Client: A phenylalanine on one of the target's helices stands out at this site. The target is an HhH-GPD family protein from Candidatus Kaiserbacteria, possibly a single domain of it, and the binder is a 120-residue nanobody.

Target sequence: MPWRRTKDPYRILVSEVMLQQTQVSRVSKKYREFLNAYPAVRTLAKAPLADVLRVWSGLGYNRRAKFLYDAAKK

Starting nanobody: QVQLQESGGGLVQPGGSLRLSCAASGSISSFLVMGWYRQDPGKGRELVALINSSGGTLYAGSVKGRFTISRDNAKNTVYLEMSSLKPEDTAVYYCNALRLDPSDRLEQFWGQGTQVTVSS

The predicted pose of the binder on its target:
Amino acid sequence: MPWRRTKDPYRILVSEVMLQQTQVSRVSKKYREFLNAYPAVRTLAKAPLADVLRVWSGLGYNRRAKFLYDAAKK
Amino acid sequence: QVQLQESGGGLVQPGGSLRLSCAASGSISSFLVMGWYRQDPGKGRELVALINSSGGTLYAGSVKGRFTISRDNAKNTVYLEMSSLKPEDTAVYYCNALRLDPSDRLEQFWGQGTQVTVSS
């Protein structure tokens, strides 16, 4: 699993949030896509929320994406 | 530099309640995310609950409806109110906090843990 190979707190946070209420098999692909689009907290903070939700599409439970987005906007 | 100190753990019977506290040595308003993880002996740490700077919360499925995370910025403290406790909730509970360092990388802080034991 790609999130097992990192000690980066940002990447770990992303994986932990995605794994809530989503099967591991679905998370593997979306994790890579999300981190390719938003490799750092500041990249996520600068994105329009609509774009973040489009990248999140397929995982469901959009409040998880909103949680990450709102944390990053700080 | 930031220190997190957990308290409120202990022994409780099934169905009981506990409130965990995590006091920070500095302002918690600077943290993007704070939360609680728990760990059984010989296993990795498992997410329990998260709270972000806007007051948004997330819970692990196993605790949703029974546990509540909250924070008090004036007291620099995050709480985990646990109710309807089960033997499966027995673990060491760790407070965790994430903040941006001057290089805009997330910096992670952990408390030393507090033991919660649910047993008859």

How does the nanobody meet that ring?

Consultant: Every complex here is a computed model, and every binding outcome is a prediction drawn from those models, not a measurement. Numbering runs sequentially along each chain, with no antibody scheme. The ring is target F67, surrounded by the binder's V33, L50, N52 and L58. CDR1 also reaches target A71 and K74, while CDR3 covers target P9, Y10, L13, V41 and R42. Each variant is compared with the incumbent, meaning the best design so far.

Client: What does L100->A in CDR3 do?

Consultant: It scores about level with the incumbent, which stays. The leucine rests against target V41, whereas alanine makes no lasting contact. That hydrophobic touch seems to contribute little.

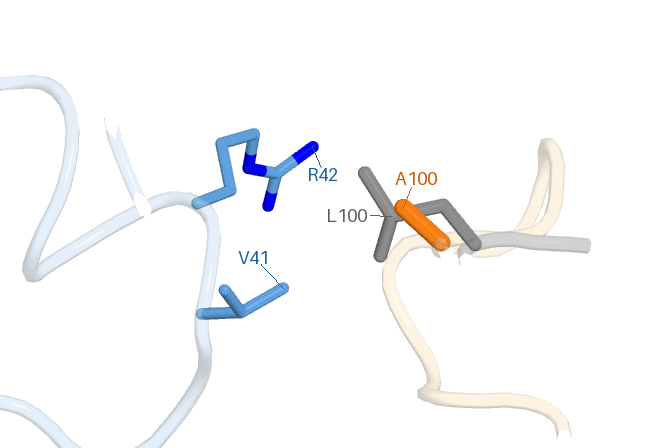
L100->A is shown near target V41 and R42, with the old side chain gray, the new one orange and target residues blue. Only one of the repeated predictions is pictured each time, with dashes for its possible hydrogen bonds; the text follows the consensus of the predictions, so the two can differ.

Client: And D104->Y, in the same loop?

Consultant: The modelled interface deteriorates sharply, so D104 stays. The aspartate lies against target R42 and forms a salt bridge with it. Tyrosine is neutral and much larger, so the lost charge pairing is a plausible cause, though the variant has no reliable placement on the target to confirm it.

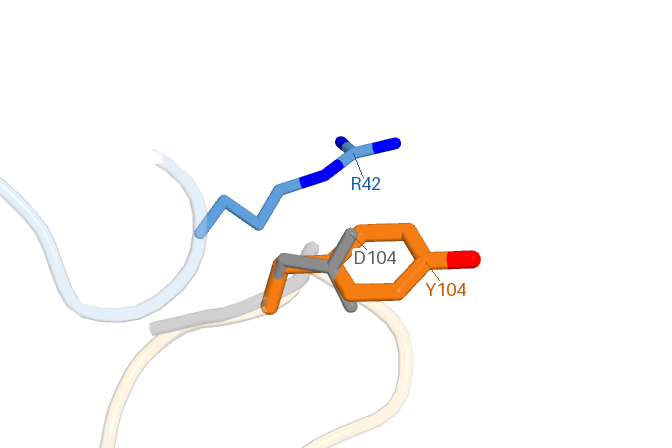
D104->Y is shown with target R42.

Client: How about L58->W together with Y59->N, in CDR2?

Consultant: That pair scores far below the incumbent and is dropped. Binder L58 nestles among target V17, R64 and F67, while Y59 only grazes target Q20. The mutated nanobody cannot be positioned with confidence. Tryptophan may be too bulky for the leucine's space, but this variant cannot separate the two mutations.

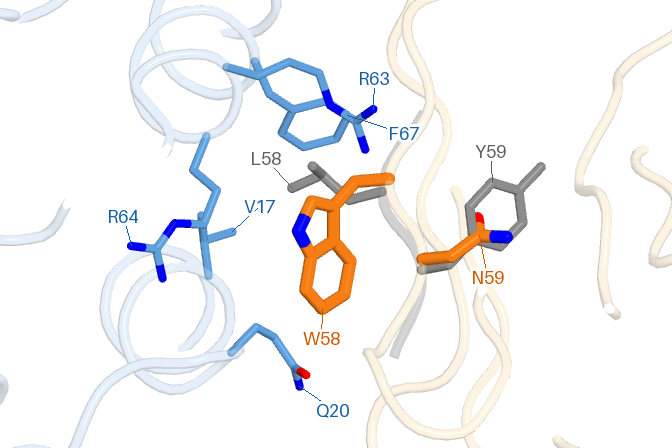
L58->W and Y59->N appear with target V17, Q20, R63, R64 and F67.

Client: What happens with S29->T in CDR1?

Consultant: The score is essentially unchanged, and serine is retained. S29 has a backbone hydrogen bond to target K74, whereas threonine just brushes that lysine. The interface appears to depend little on this contact.

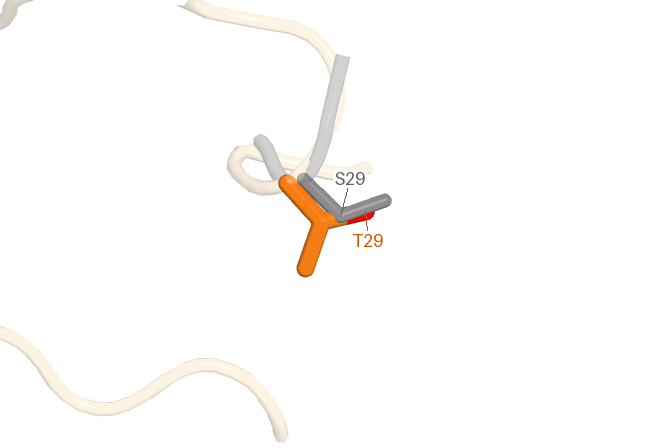
S29->T is shown with no target residue near enough to draw.

Client: What about L58->F on its own?

Consultant: It is far inferior by the score, so leucine remains. The fit against target V17, R64 and F67 gives way to an uncertain arrangement of the two chains. Here position 58 alone is responsible. Phenylalanine is hydrophobic too, which suggests that shape matters: a flat, rigid ring may not fit where a branched aliphatic side chain does.

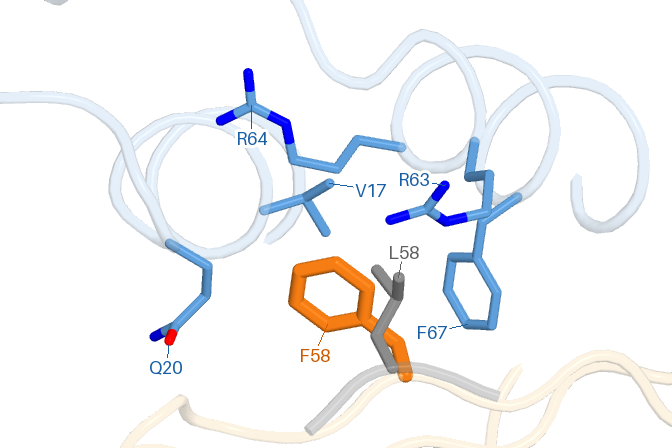
L58->F appears among target V17, Q20, R63, R64 and F67.

Client: How does N52->M in CDR2 fare?

Consultant: It falls far below the incumbent and is set aside. The asparagine touches target F67 and A71 and hydrogen-bonds to the backbone of F67. Methionine is longer, and its side chain cannot donate that bond. With no trustworthy complex to inspect, I can only infer that this spot prefers something compact and polar.

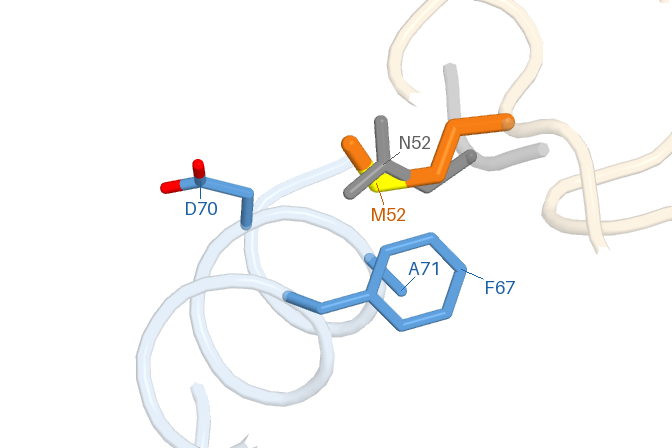
N52->M is drawn beside target F67, D70 and A71.

Client: And L106->M in CDR3?

Consultant: The modelled interface improves, making this variant the incumbent. Methionine lies against target P9, Y10 and V41, just as leucine does, so the contacts alone don't explain the gain. Its flexible, unbranched chain might settle more comfortably on that nonpolar patch.

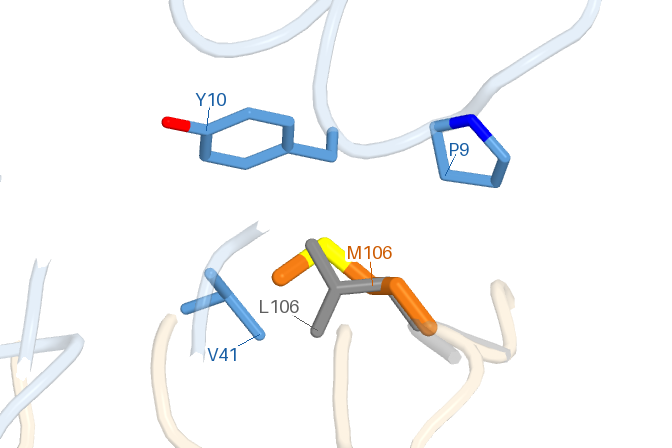
L106->M is shown with target P9, Y10 and V41.

Client: What comes of F31->W with L32->V, in CDR1?

Consultant: The variant is inferior by the score, and neither mutation is kept. Binder F31 skims target K74, while tryptophan finds no steady partner. In the incumbent, L32 touches target A71, and valine there touches both A71 and K74. These small shifts don't clearly account for the decline or assign it to either mutation.

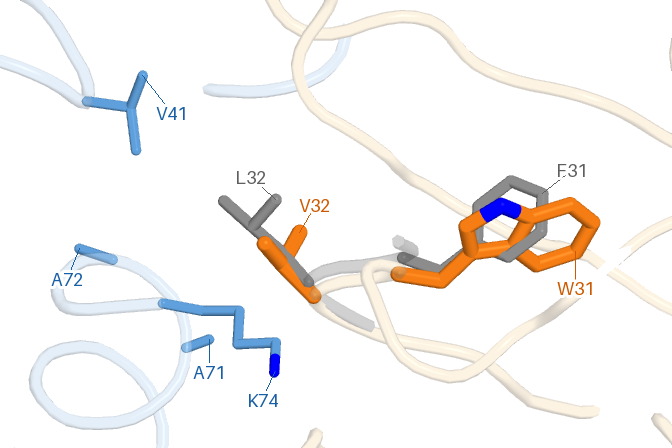
F31->W and L32->V appear with target V41, A71, A72 and K74.

Client: What does Q108->W in CDR3 give?

Consultant: It scores below the incumbent, so Q108 stays. Glutamine leans on target P9. Tryptophan keeps that contact, hydrogen-bonds to the P9 backbone and reaches target I12 and L13. Elsewhere, binder Y37 gains a hydrogen bond to target E16, and binder L100 loses touch with target V41. The large ring may shift the loop unfavorably, but the cause is unclear. Extra contacts do not guarantee a better prediction.

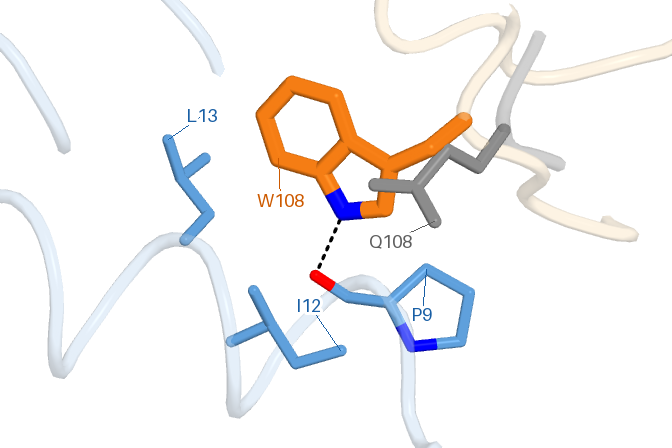
Q108->W is drawn with target P9, I12 and L13.

Client: How about N52->T and G56->Q together, in CDR2?

Consultant: This variant is superior by the score, and both mutations join M106 in the incumbent. Threonine gives up the hydrogen bond to the target F67 backbone but still touches F67 and A71, and it now contacts and hydrogen-bonds to target D70. Binder G56 hardly reaches F67, whereas glutamine rests on D70. Binder S54 also gains a hydrogen bond to D70, while binder V33 loses its contacts with target L13 and F67.

Hydroxyl groups are good partners for a carboxylate, so engaging D70 plausibly outweighs those losses. That fits a compact polar residue at 52, although neither mutation can take the credit alone.

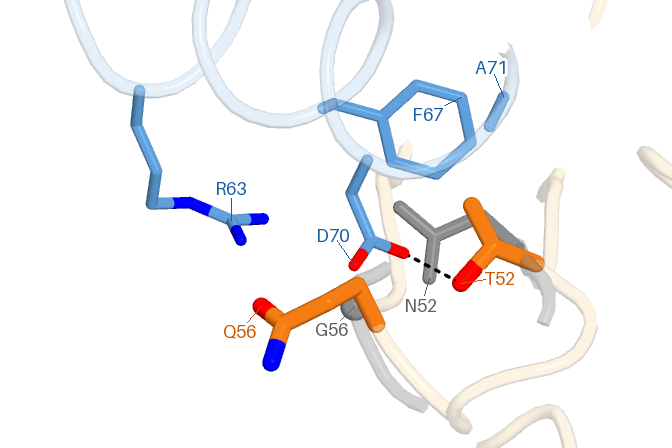
N52->T and G56->Q are shown with target R63, F67, D70 and A71.

Client: And L50->W combined with L58->Y, also in CDR2?

Consultant: The modelled interface deteriorates severely, and both leucines stay. In the incumbent, each presses on target F67, with L58 also meeting target R64. The variant has no dependable docking arrangement. Larger aromatic side chains could crowd F67, in keeping with the other rings at 58, but the effect of W50 alone is unknown.

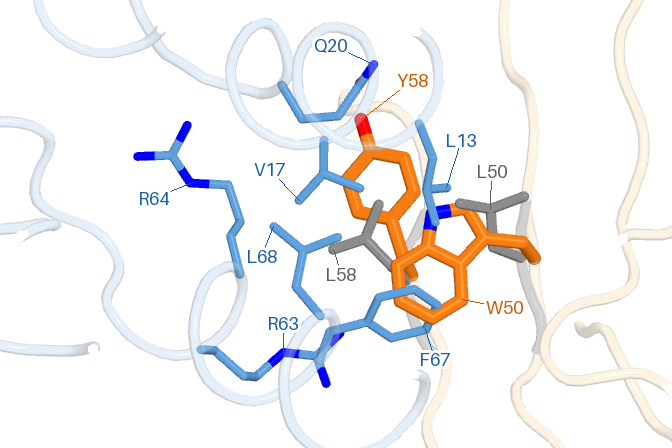
L50->W and L58->Y are overlaid on the earlier design's pose, with target residues including V17, R64 and F67.

Client: What about S53->D in that loop?

Consultant: It scores below the incumbent and is not carried forward. Serine sits against target K74, and aspartate preserves that contact while adding a salt bridge. The contacts therefore don't explain the loss. One possibility is that an exposed charge pair fails to repay the cost of stripping water from it. Another is repulsion from target D70 nearby.

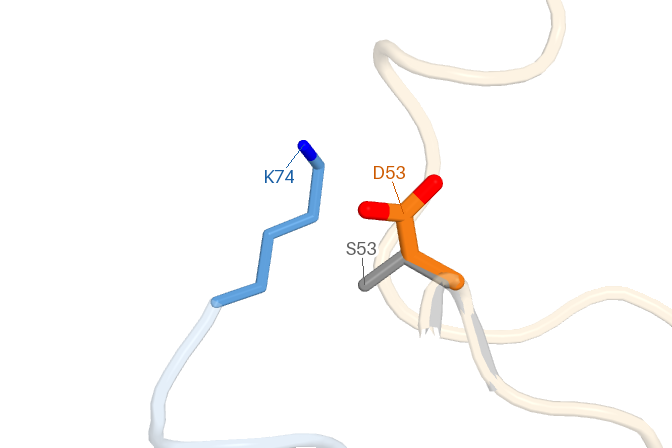
S53->D appears beside target K74.

Client: How does L98->K in CDR3 turn out?

Consultant: It scores above the incumbent and takes its place. Like leucine, lysine lies against target L13, which its long hydrocarbon stretch allows. The binder's framework Y37 also gains a hydrogen bond to target E16. A positive charge may suit the neighborhood of that glutamate, though no salt bridge from K98 appears. The same Y37 bond accompanies the inferior Q108->W variant, so it does not ensure a gain by itself.

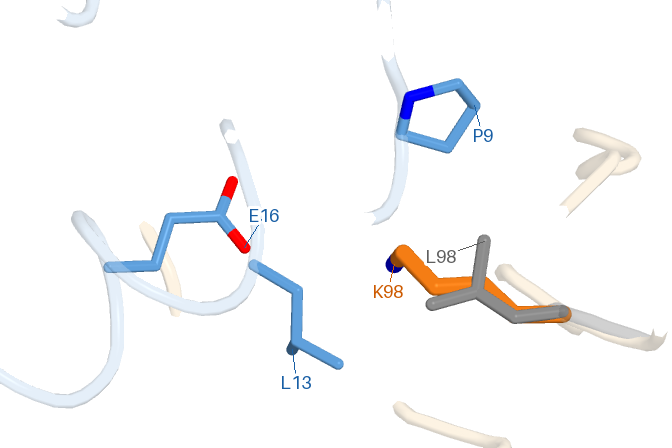
L98->K is drawn with target P9, L13 and E16.

Client: What does L58->R in CDR2 do?

Consultant: By the score it is far inferior, leaving the incumbent in place. Leucine's contacts with target V17, R64 and F67 give way to a complex too uncertain to interpret. Arginine would bring a long, charged side chain into a largely nonpolar spot beside target R64, so both poor fit and repulsion are plausible.

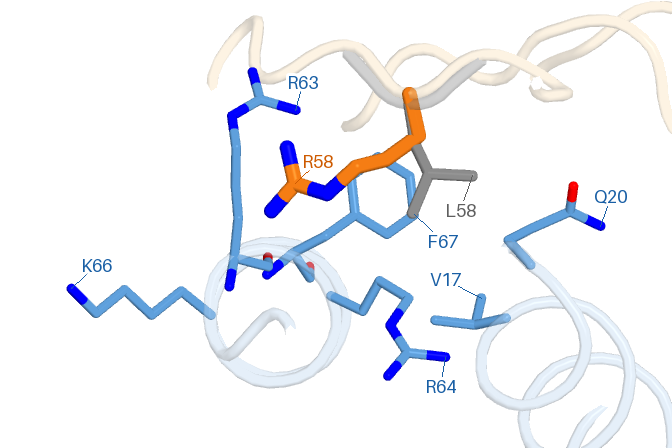
L58->R is laid onto the earlier design's pose, with target V17, Q20, R63, R64, K66 and F67.

Client: And L58->W in CDR2 with Q108->R in CDR3?

Consultant: Together they score far below the incumbent, and neither is adopted. L58 normally sits among target V17, R64 and F67, and Q108 on target P9, but neither replacement can be placed reliably. The single mutations at 58 make tryptophan the likelier culprit, although arginine's share is unresolved.

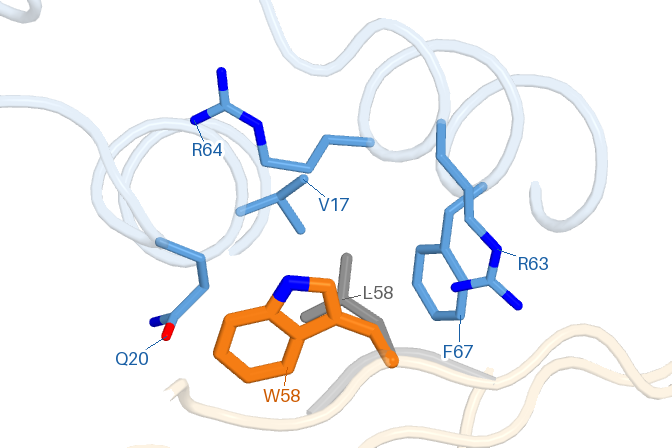
L58->W is superimposed on the earlier design's pose, with target V17, Q20, R63, R64 and F67.

Client: What happens with T52->Y and Q56->K in CDR2?

Consultant: The modelled interface deteriorates greatly, so the incumbent holds. T52 touches target F67, D70 and A71 and hydrogen-bonds to D70, which Q56 also contacts. Lysine could in principle pair with that aspartate, but no credible complex emerges. Tyrosine keeps a hydroxyl yet carries it on a large ring, so crowding at 52 is a reasonable guess. The lysine may contribute too.

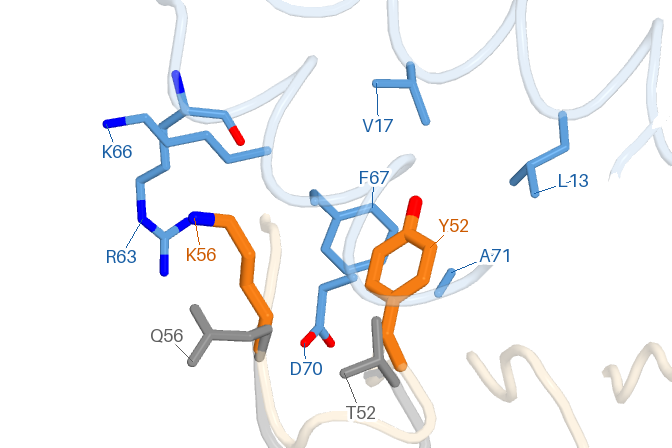
T52->Y and Q56->K are overlaid on the earlier design's pose, with target residues including F67, D70 and A71.

Client: Which design is best overall?

Consultant: The one carrying N52->T, G56->Q, L98->K and L106->M. It scores far above the starting nanobody, and its interface is predicted with confidence, though whether it really binds is unknown.

Final nanobody: QVQLQESGGGLVQPGGSLRLSCAASGSISSFLVMGWYRQDPGKGRELVALITSSGQTLYAGSVKGRFTISRDNAKNTVYLEMSSLKPEDTAVYYCNAKRLDPSDRMEQFWGQGTQVTVSS

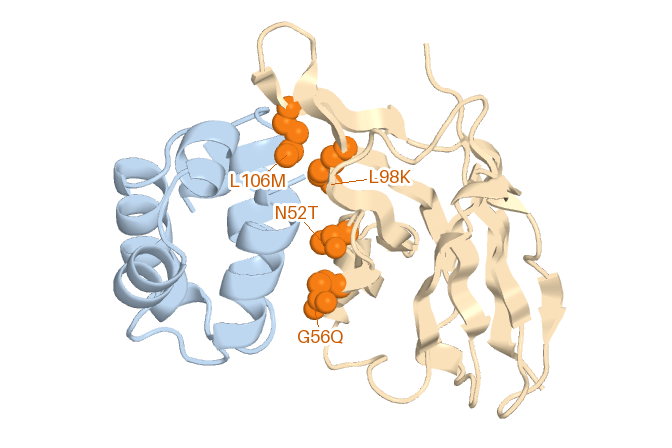
The whole final complex is shown with the target pale blue, the binder pale orange and the side chains that differ from the start as orange spheres.

Client: So what does this target want from a binder?

Consultant: The predictions favor aliphatic packing around target F67, from binder L50 and especially L58. Beside that, they favor a compact polar residue at 52, with T52, S54 and Q56 gathered around target D70. In CDR3, they prefer aspartate at 104 opposite target R42, methionine at 106 on target P9 and Y10, and lysine at 98 along target L13, with framework Y37 bonding to target E16. Binder positions 29 and 100 tolerate threonine and alanine, respectively.

They argue against aromatic rings or arginine at 58, long or bulky residues at 52, and trading the charge at 104 for tyrosine. Aspartate at 53, tryptophan at 108 and the W31 and V32 pair are also disfavored, less severely. In these models, side chains that suit the available space and polarity seem to count for more than added contacts.